Biochemist: The target is acylphosphatase from Burkholderiaceae: MNVKRLTVYANPGSLRVVAVWKSLIEHRAQVCGWSAHVNNAGGRESLSVDLVDCPAERLAIISAALSAGPMTVLTSDAESTIRSS

The starting antibody Fv, numbered sequentially along each chain, is: VH: EVQLQESGPSLVKPSQTLSLTCSVTGDSISRDYVSWIRKFPGNKLEYMGYILGDGETRYHPSLKSRISITRDTSKNQHYLQLSSVTTEDTATYYCANIALYYWGEGTLVTVSA VL: DIVLTQSPATLSVTPGDSVSLSCRASQSISKDLHWYQQKSHESPRLLIKYTSTLESGIPSRFSGSGSGTDFTLSINSVETEDFGMYFCQQMNKSPLTFGGGTKLEIK

The two are predicted to dock like this:
């Protein structure tokens, strides 16, 4: 199981959460987790989504689509060890 | 929404470096995410590689030692370089957005002594 | 690399016929297959995303189906503008690969 993280940032009021989910659905991304962070003293809002077994090209396609709007997109390879015991 | 146009020499000699430019126009930061594809005689298509919004590149393993994809965001241009070419690199070269939804017109490059 | 095998290599039909084009993958690619059309002297045009999602502006006579290793592009009532090459392309695993194409030509 490979986990990759997609994080979008935006100024307050500009985080287009619905657009993020629509793009993930369009490109058949499999989500295993997500988190949202609101502004702490002067910071941007963010949404992070963890994607299971997402090919690098698909992640790049989603990133390109979301970068066309008011959001900044970062991606990372977040290898996840499956929790056992 | 995105328009792409390839340009560069149509004839390259063996052992030289093939250099192509992709000019990208349209309404989006997604112009920074470009793929290169080539079509050989006989209609075989090969995905060569791509560049991401942050400038990182990914290349087809068979080309990794010879290929370079770069860009100049101030000019909205992307560049393909393929070194040490042979006649087997004769193909029509395309640039496209990373999703492969929008393709350039393509440019034929012939490698001939 | 994932090999995509398209059949038949050439399909000769009369306008008005309904046809099916096959793409077979060397291993499962789930539903991660796209279909492109390329007419003479033109660049490829996306028809169908992820097996069955029709791209905006593509006529509804085009449809796609399949999963795993076997995929089909169907054209109901072929029109004269439909003649040309059709390619499948997978995006399940790197490197991205294309099929060898099917030529749709007038009988």
């Amino acid at each position: 199981m490979n986990v990759k993280r997609l994080t979008v940032y935006a100024n307050p009021g500009s985080l287009r959460v619905v657009a993020v989910w629509k793009s993930l659905i369009e490109h058949r991304a499999q989500v295993c987790g997500w988190s949202a962070h609101v502004n702490n003293a002067g910071g941007r809002e963010s949404l992070s989504v963890d994607l299971v077994d997402c090919p690098a090209e698909r992640l790049a396609i989603i990133s390109a689509a979301l970068s066309a709007g008011p959001m900044t997109v970062l991606t990372s390879d977040a290898e996840s060890t499956i929790r056992s015991s | 929404e995105v328009q792409l146009q390839e340009s560069g020499p149509s004839l390259v000699k063996p052992s030289q470096t093939l250099s192509l430019t992709c000019s990208v126009t349209g309404d989006s930061i997604s112009r920074d995410y470009v793929s290169w594809i080539r079509k050989f005689p006989g209609n075989k298509l090969e995905y060569m590689g791509y560049i991401l919004g942050d400038g990182e590149t990914r290349y087809h393993p068979s080309l990794k030692s010879r290929i370079s994809i770069t860009r100049d965001t101030s000019k909205n241009q992307h560049y393909l370089q393929l070194s040490s070419v042979t006649t087997e690199d004769t193909a029509t070269y395309y640039c496209a957005n990373i999703a492969l939804y929008y393709w350039g017109e393509g440019t034929l490059v012939t490698v001939s002594a | 690399d994932i090999v995509l095998t398209q059949s038949p290599a050439t399909l000769s039909v009369t306008p008005g016929d309904s046809v099916s084009l096959s793409c077979r993958a060397s291993q499962s690619i789930s539903k991660d297959l796209h279909w492109y059309q390329q007419k003479s002297h033109e660049s490829p045009r996306l028809l169908i995303k992820y097996t069955s999602t029709l791209e905006s502006g593509i006529p509804s006579r085009f449809s796609g189906s399949g999963s795993g290793t076997d995929f089909t592009l169907s054209i109901n009532s072929v029109e004269t503008e439909d003649f040309g090459m059709y390619f499948c392309q997978q995006m399940n695993k790197s490197p991205l690969t294309f099929g060898g194409g099917t030529k749709l030509e007038i009988k």

All structures and outcomes here come from computation, not from binding measurements.

What happens with heavy S30D/I98V and light Y50F?

Structural biologist: Predicted affinity decreases. Originally, heavy S30 and I98 rest on a target helix, while light Y50 hydrogen-bonds to target H27. Phenylalanine lacks the hydroxyl for that bond, but the variant has no reliable pose, so the cause is uncertain.

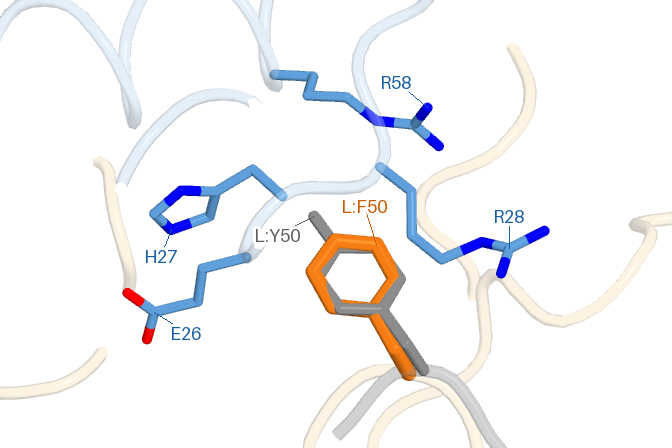
Light Y50F near target H27 and R28, with the old side chain gray, the new one orange and the target blue. Dashes in these pictures mark polar contacts in a single prediction; a bond that most other predictions lack is treated as absent in the text.

Biochemist: And heavy Y33T/I98V with light M91N?

Structural biologist: Predicted binding is improved, and this becomes the template. Heavy T33 keeps target A64 but loses S63, while V98 adds A64 to its contacts with A60 and I61. Light N91 loses a backbone hydrogen bond to target R58 and only grazes the surface. Smaller side chains may let the helix settle closer, though no swap is isolated.

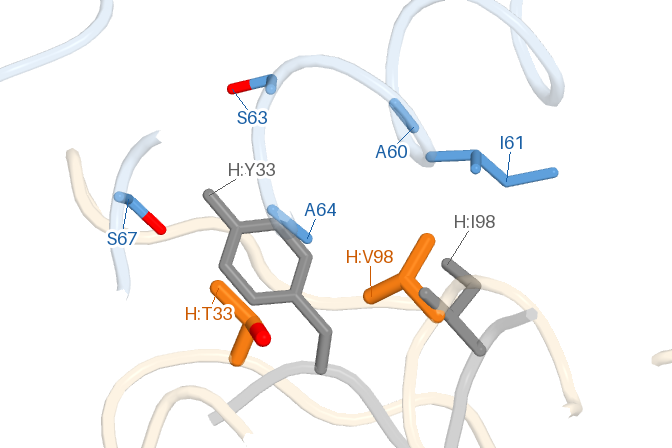
Heavy Y33T/I98V beside target A60, I61, S63 and A64.

Biochemist: What about heavy V98L/A99Y with light S94L?

Structural biologist: It is predicted to bind far more weakly, with no dependable pose. Both heavy positions, in CDR-H3, touch target I61, where extra bulk may not fit. Leucine also cannot replace light S94's hydrogen bond to target E57.

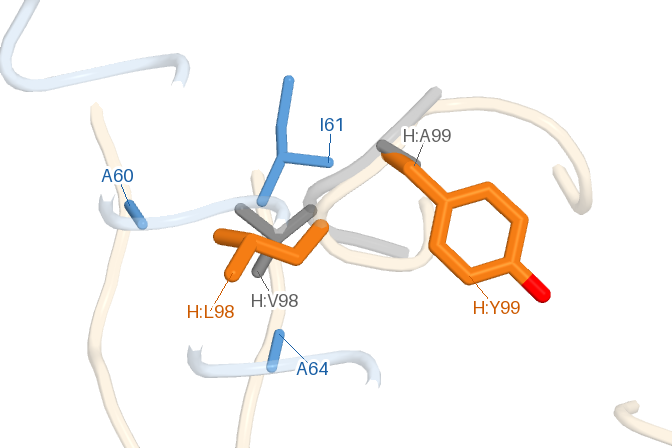
Heavy V98L/A99Y overlaid on the template's pose, near target A60, I61 and A64.

Biochemist: How does heavy V98Q/Y101F with light Y50R fare?

Structural biologist: Predicted affinity decreases sharply, and the new contacts are unresolved. Glutamine brings polarity to a nonpolar patch, phenylalanine forfeits heavy Y101's hydrogen bond to target E26, and arginine adds positive charge near target R28 and R58. Any of these could contribute.

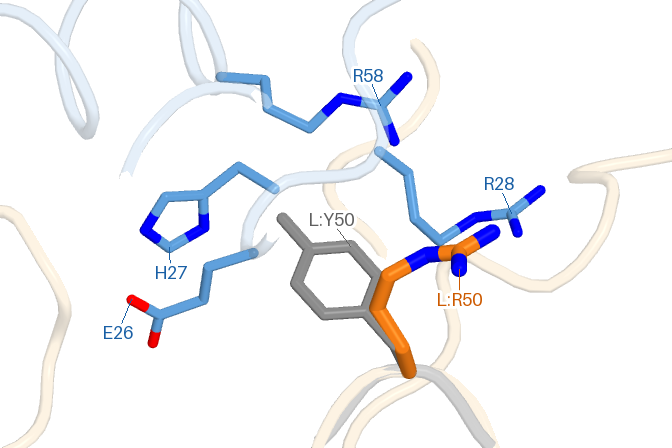
Light Y50R overlaid on the template's pose, near target H27, R28 and R58.

Biochemist: Does heavy Y59W alone matter?

Structural biologist: Predicted binding is essentially unchanged, so the template stays. Neither ring holds a steady target contact, and gains elsewhere come with losses.

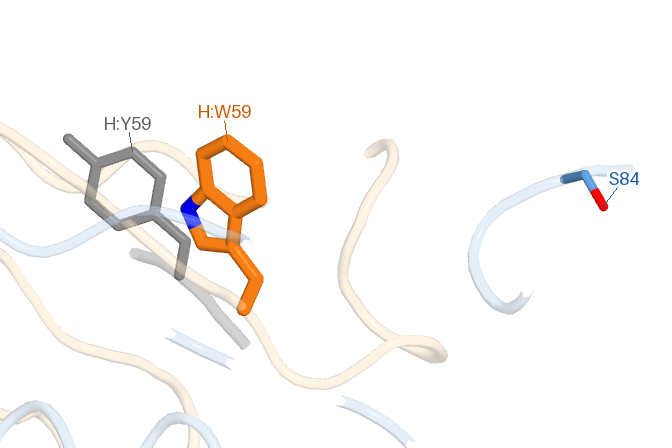
Heavy Y59W with target S84.

Biochemist: Next comes heavy S30D/Y50W with light K31R.

Structural biologist: That is expected to be a much weaker binder. In the template, heavy S30 touches target A68, heavy Y50 lies against target E57 and A60, and light K31 brushes target R28. Tryptophan might crowd the helix, or aspartate suit it poorly, but no trustworthy pose emerges.

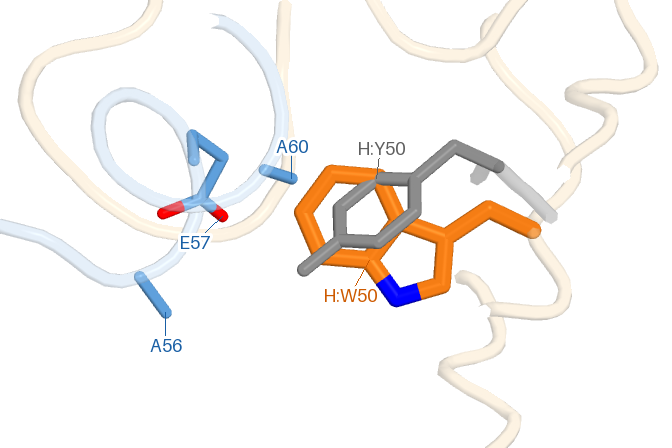
Heavy Y50W beside target A56, E57 and A60.

Biochemist: What follows from heavy L52F with light Y50W/S94Y?

Structural biologist: Predicted binding is greatly reduced, with the placement unsettled. Larger side chains replace heavy L52 on target A60, light Y50 on target H27 and R28, and light S94 at target E57. Crowding or lost hydrogen bonds could explain it.

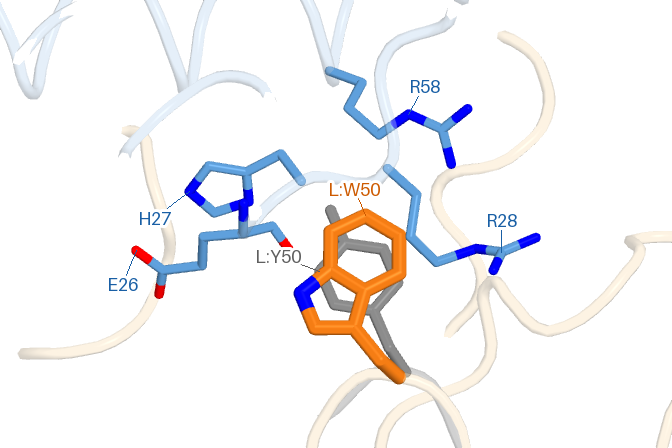
Light Y50W overlaid on the template's pose, near target H27, R28 and R58.

Biochemist: And heavy L52A/R58S/A99S?

Structural biologist: Predicted binding is about the same, and the template stands. Heavy A52 loses target A60, and heavy S58 loses a salt bridge to target E57, while S99 still touches target I61. New contacts may compensate, including a hydrogen bond from heavy Y50 to the backbone of target A56.

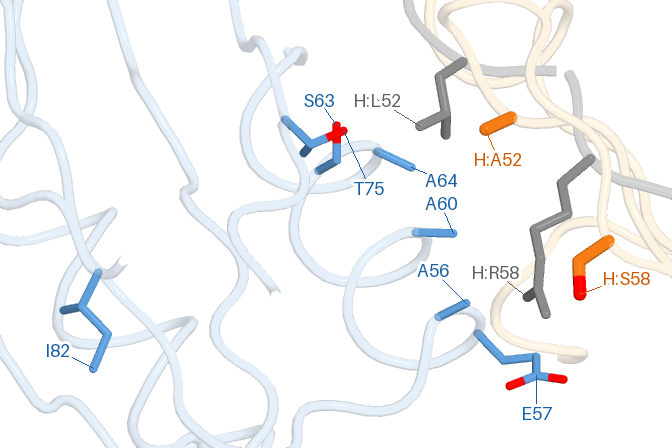
Heavy L52A/R58S near target A56, E57 and A60.

Biochemist: What does light Y50K do by itself?

Structural biologist: It is expected to reduce affinity severely, leaving no credible pose. This trial isolates the CDR-L2 tyrosine, which hydrogen-bonds to target H27 and lies against H27, R28 and R58. Lysine lacks its ring and hydroxyl, and the arginines may repel it. Losing tyrosine's particular fit would also be consistent with the phenylalanine, arginine and tryptophan variants.

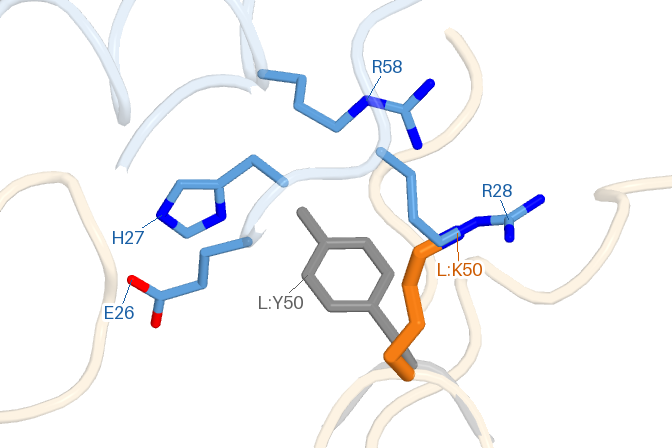
Light Y50K overlaid on the template's pose, near target H27, R28 and R58.

Biochemist: How about heavy R58S with light T51A/N91Y?

Structural biologist: This is predicted to bind much more weakly, and its pose is uncertain. Heavy R58S was tolerated in another combination, and light T51 has no steady target contact. Suspicion therefore falls on light Y91, whose ring may not fit beside target R58 and I61.

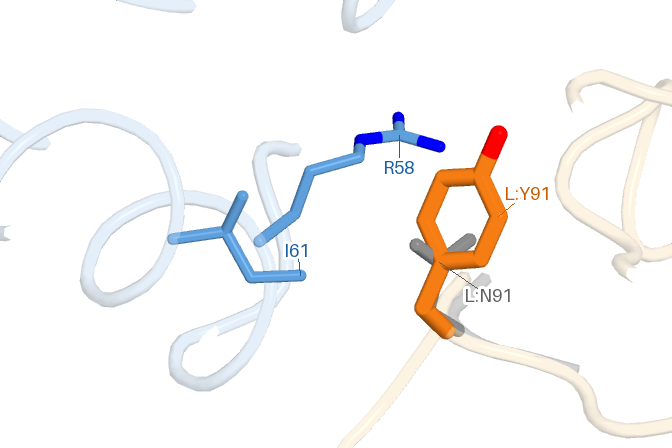
Light N91Y overlaid on the template's pose, near target R58 and I61.

Biochemist: Then heavy T57S/A99L with light S94A?

Structural biologist: Predicted affinity decreases steeply, without a reliable pose. Heavy T57 has no steady target contact. Likelier causes are leucine crowding target I61, which alanine and serine both contact, or light A94 lacking the hydroxyl that bonds to target E57.

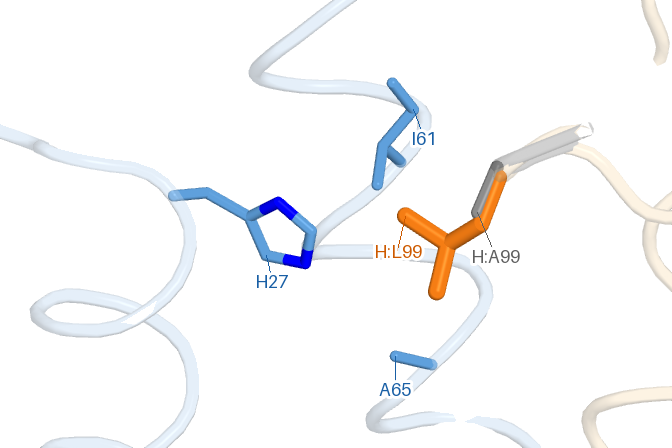
Heavy A99L overlaid on the template's pose, near target H27, I61 and A65.

Biochemist: What is the result of heavy D54Q?

Structural biologist: It is expected to enhance affinity and becomes the template. The CDR-H2 aspartate only skims target L74 and T75, whereas glutamine lies against T72 and L74 on that strand. Its extra length and neutrality probably suit these uncharged neighbours. Elsewhere, light S94 gains a hydrogen bond to the target A56 backbone, while heavy Y101 loses its bond to target E26.

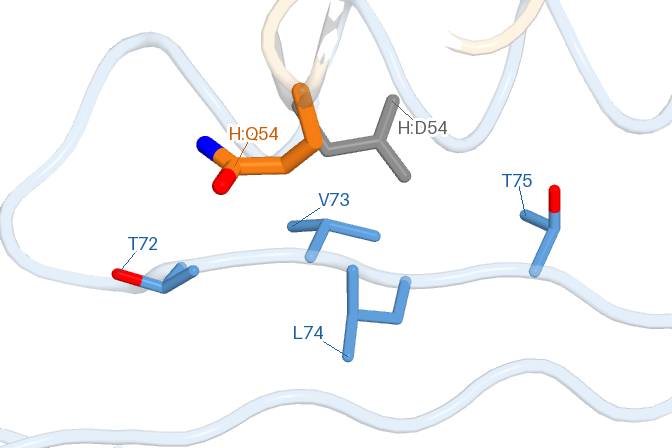
Heavy D54Q beside target T72, V73, L74 and T75.

Biochemist: And heavy G53Q/R58G with light E55M?

Structural biologist: Predicted affinity increases, so all three swaps enter the template. Heavy G53 had no steady contact, but glutamine reaches target S67 and hydrogen-bonds to the V73 backbone. Heavy G58 gives up contact with target A56 and a salt bridge to D77, and light position 55 stays off the target. The glutamine is a plausible contributor, though it is not tested alone.

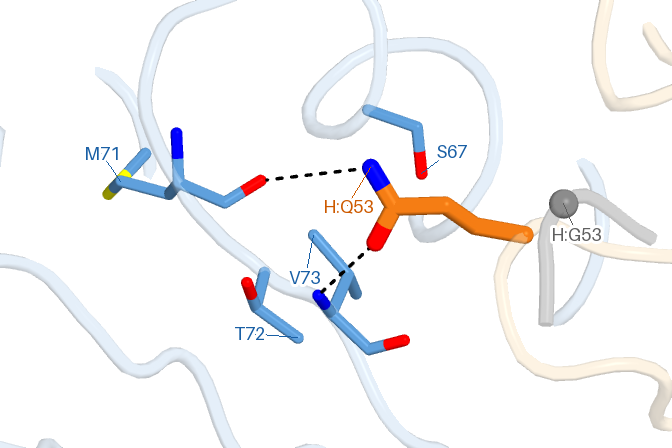
Heavy G53Q beside target S67, M71, T72 and V73.

Biochemist: What about light P95A?

Structural biologist: Predicted binding is effectively unchanged, and the swap is not kept. Proline and alanine both merely brush target E57.

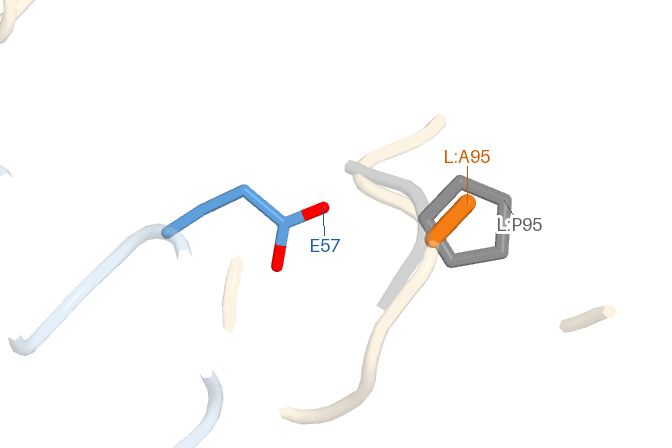
Light P95A near target E57.

Biochemist: How does heavy T33R/Q53R with light S30H compare?

Structural biologist: It is expected to be a weaker binder. Heavy R33 and R53 hydrogen-bond to the backbone at target A64 and S67, but the V73 bond disappears, as do heavy Q54's strand contacts. Light H30 also loses serine's hydrogen bond to target R28. The new bonds apparently cannot offset these losses.

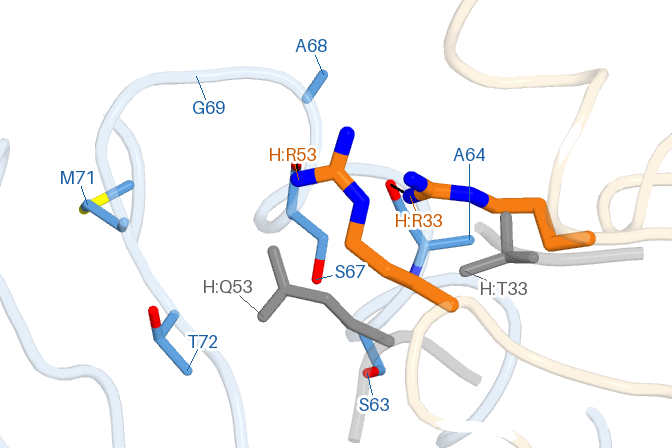
Heavy T33R/Q53R near target A64, S67 and T72.

Biochemist: And heavy Y50S/Q53T/V98I?

Structural biologist: Predicted binding is substantially reduced. Heavy S50 loses target A60, the shorter T53 loses the bond to target V73, and I98 keeps target A60 but not I61 or A64. The hold on both helix and strand seems to loosen.

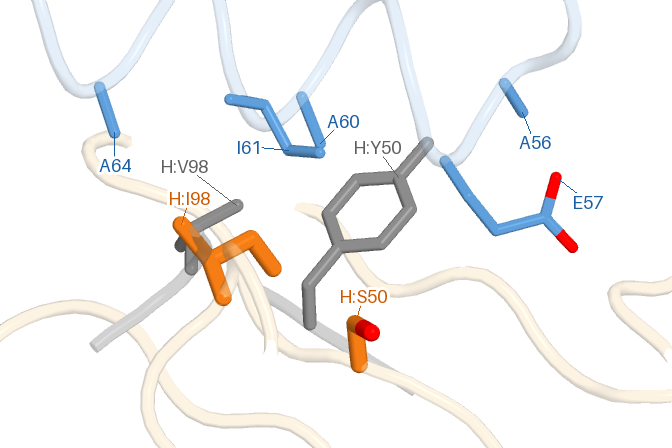
Heavy Y50S/V98I near target E57, A60, I61 and A64.

Biochemist: Which design is best overall?

Structural biologist: The one carrying heavy Y33T/G53Q/D54Q/R58G/I98V and light E55M/M91N. It has a confidently modelled interface and is predicted to bind far more tightly than the start.

Its sequence is: VH: EVQLQESGPSLVKPSQTLSLTCSVTGDSISRDTVSWIRKFPGNKLEYMGYILQQGETGYHPSLKSRISITRDTSKNQHYLQLSSVTTEDTATYYCANVALYYWGEGTLVTVSA VL: DIVLTQSPATLSVTPGDSVSLSCRASQSISKDLHWYQQKSHESPRLLIKYTSTLMSGIPSRFSGSGSGTDFTLSINSVETEDFGMYFCQQNNKSPLTFGGGTKLEIK

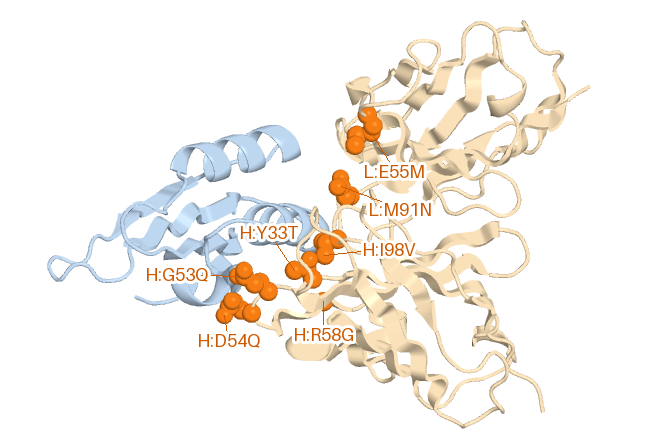
The final complex, with the target pale blue, the binder pale orange and side chains that differ from the start as orange spheres.

Biochemist: So what does this target want from a binder?

Structural biologist: The predictions favor compact side chains, heavy T33, V98 and A99, against the nonpolar helix face of target A60, I61 and A64, with heavy Y50 and L52 alongside. At the neighbouring strand, they favor long, neutral, polar glutamines at heavy 53 and 54, with heavy E56 hydrogen-bonding to target T75.

On the light chain, they favor tyrosine at 50 against target H27 and R28, and small hydrogen-bonding serines at 30 and 94 for target R28 and E57. Opposite charges complete the interface, although they are never varied: light D32 pairs with target R28 and R58, and light K49 with target E26.

They disfavor replacing light Y50, most clearly with lysine. On the less certain evidence of combined swaps, they also argue against extra bulk at heavy 98 and 99 or light 91 and 94, and against giving up the hydrogen bond to the target V73 backbone.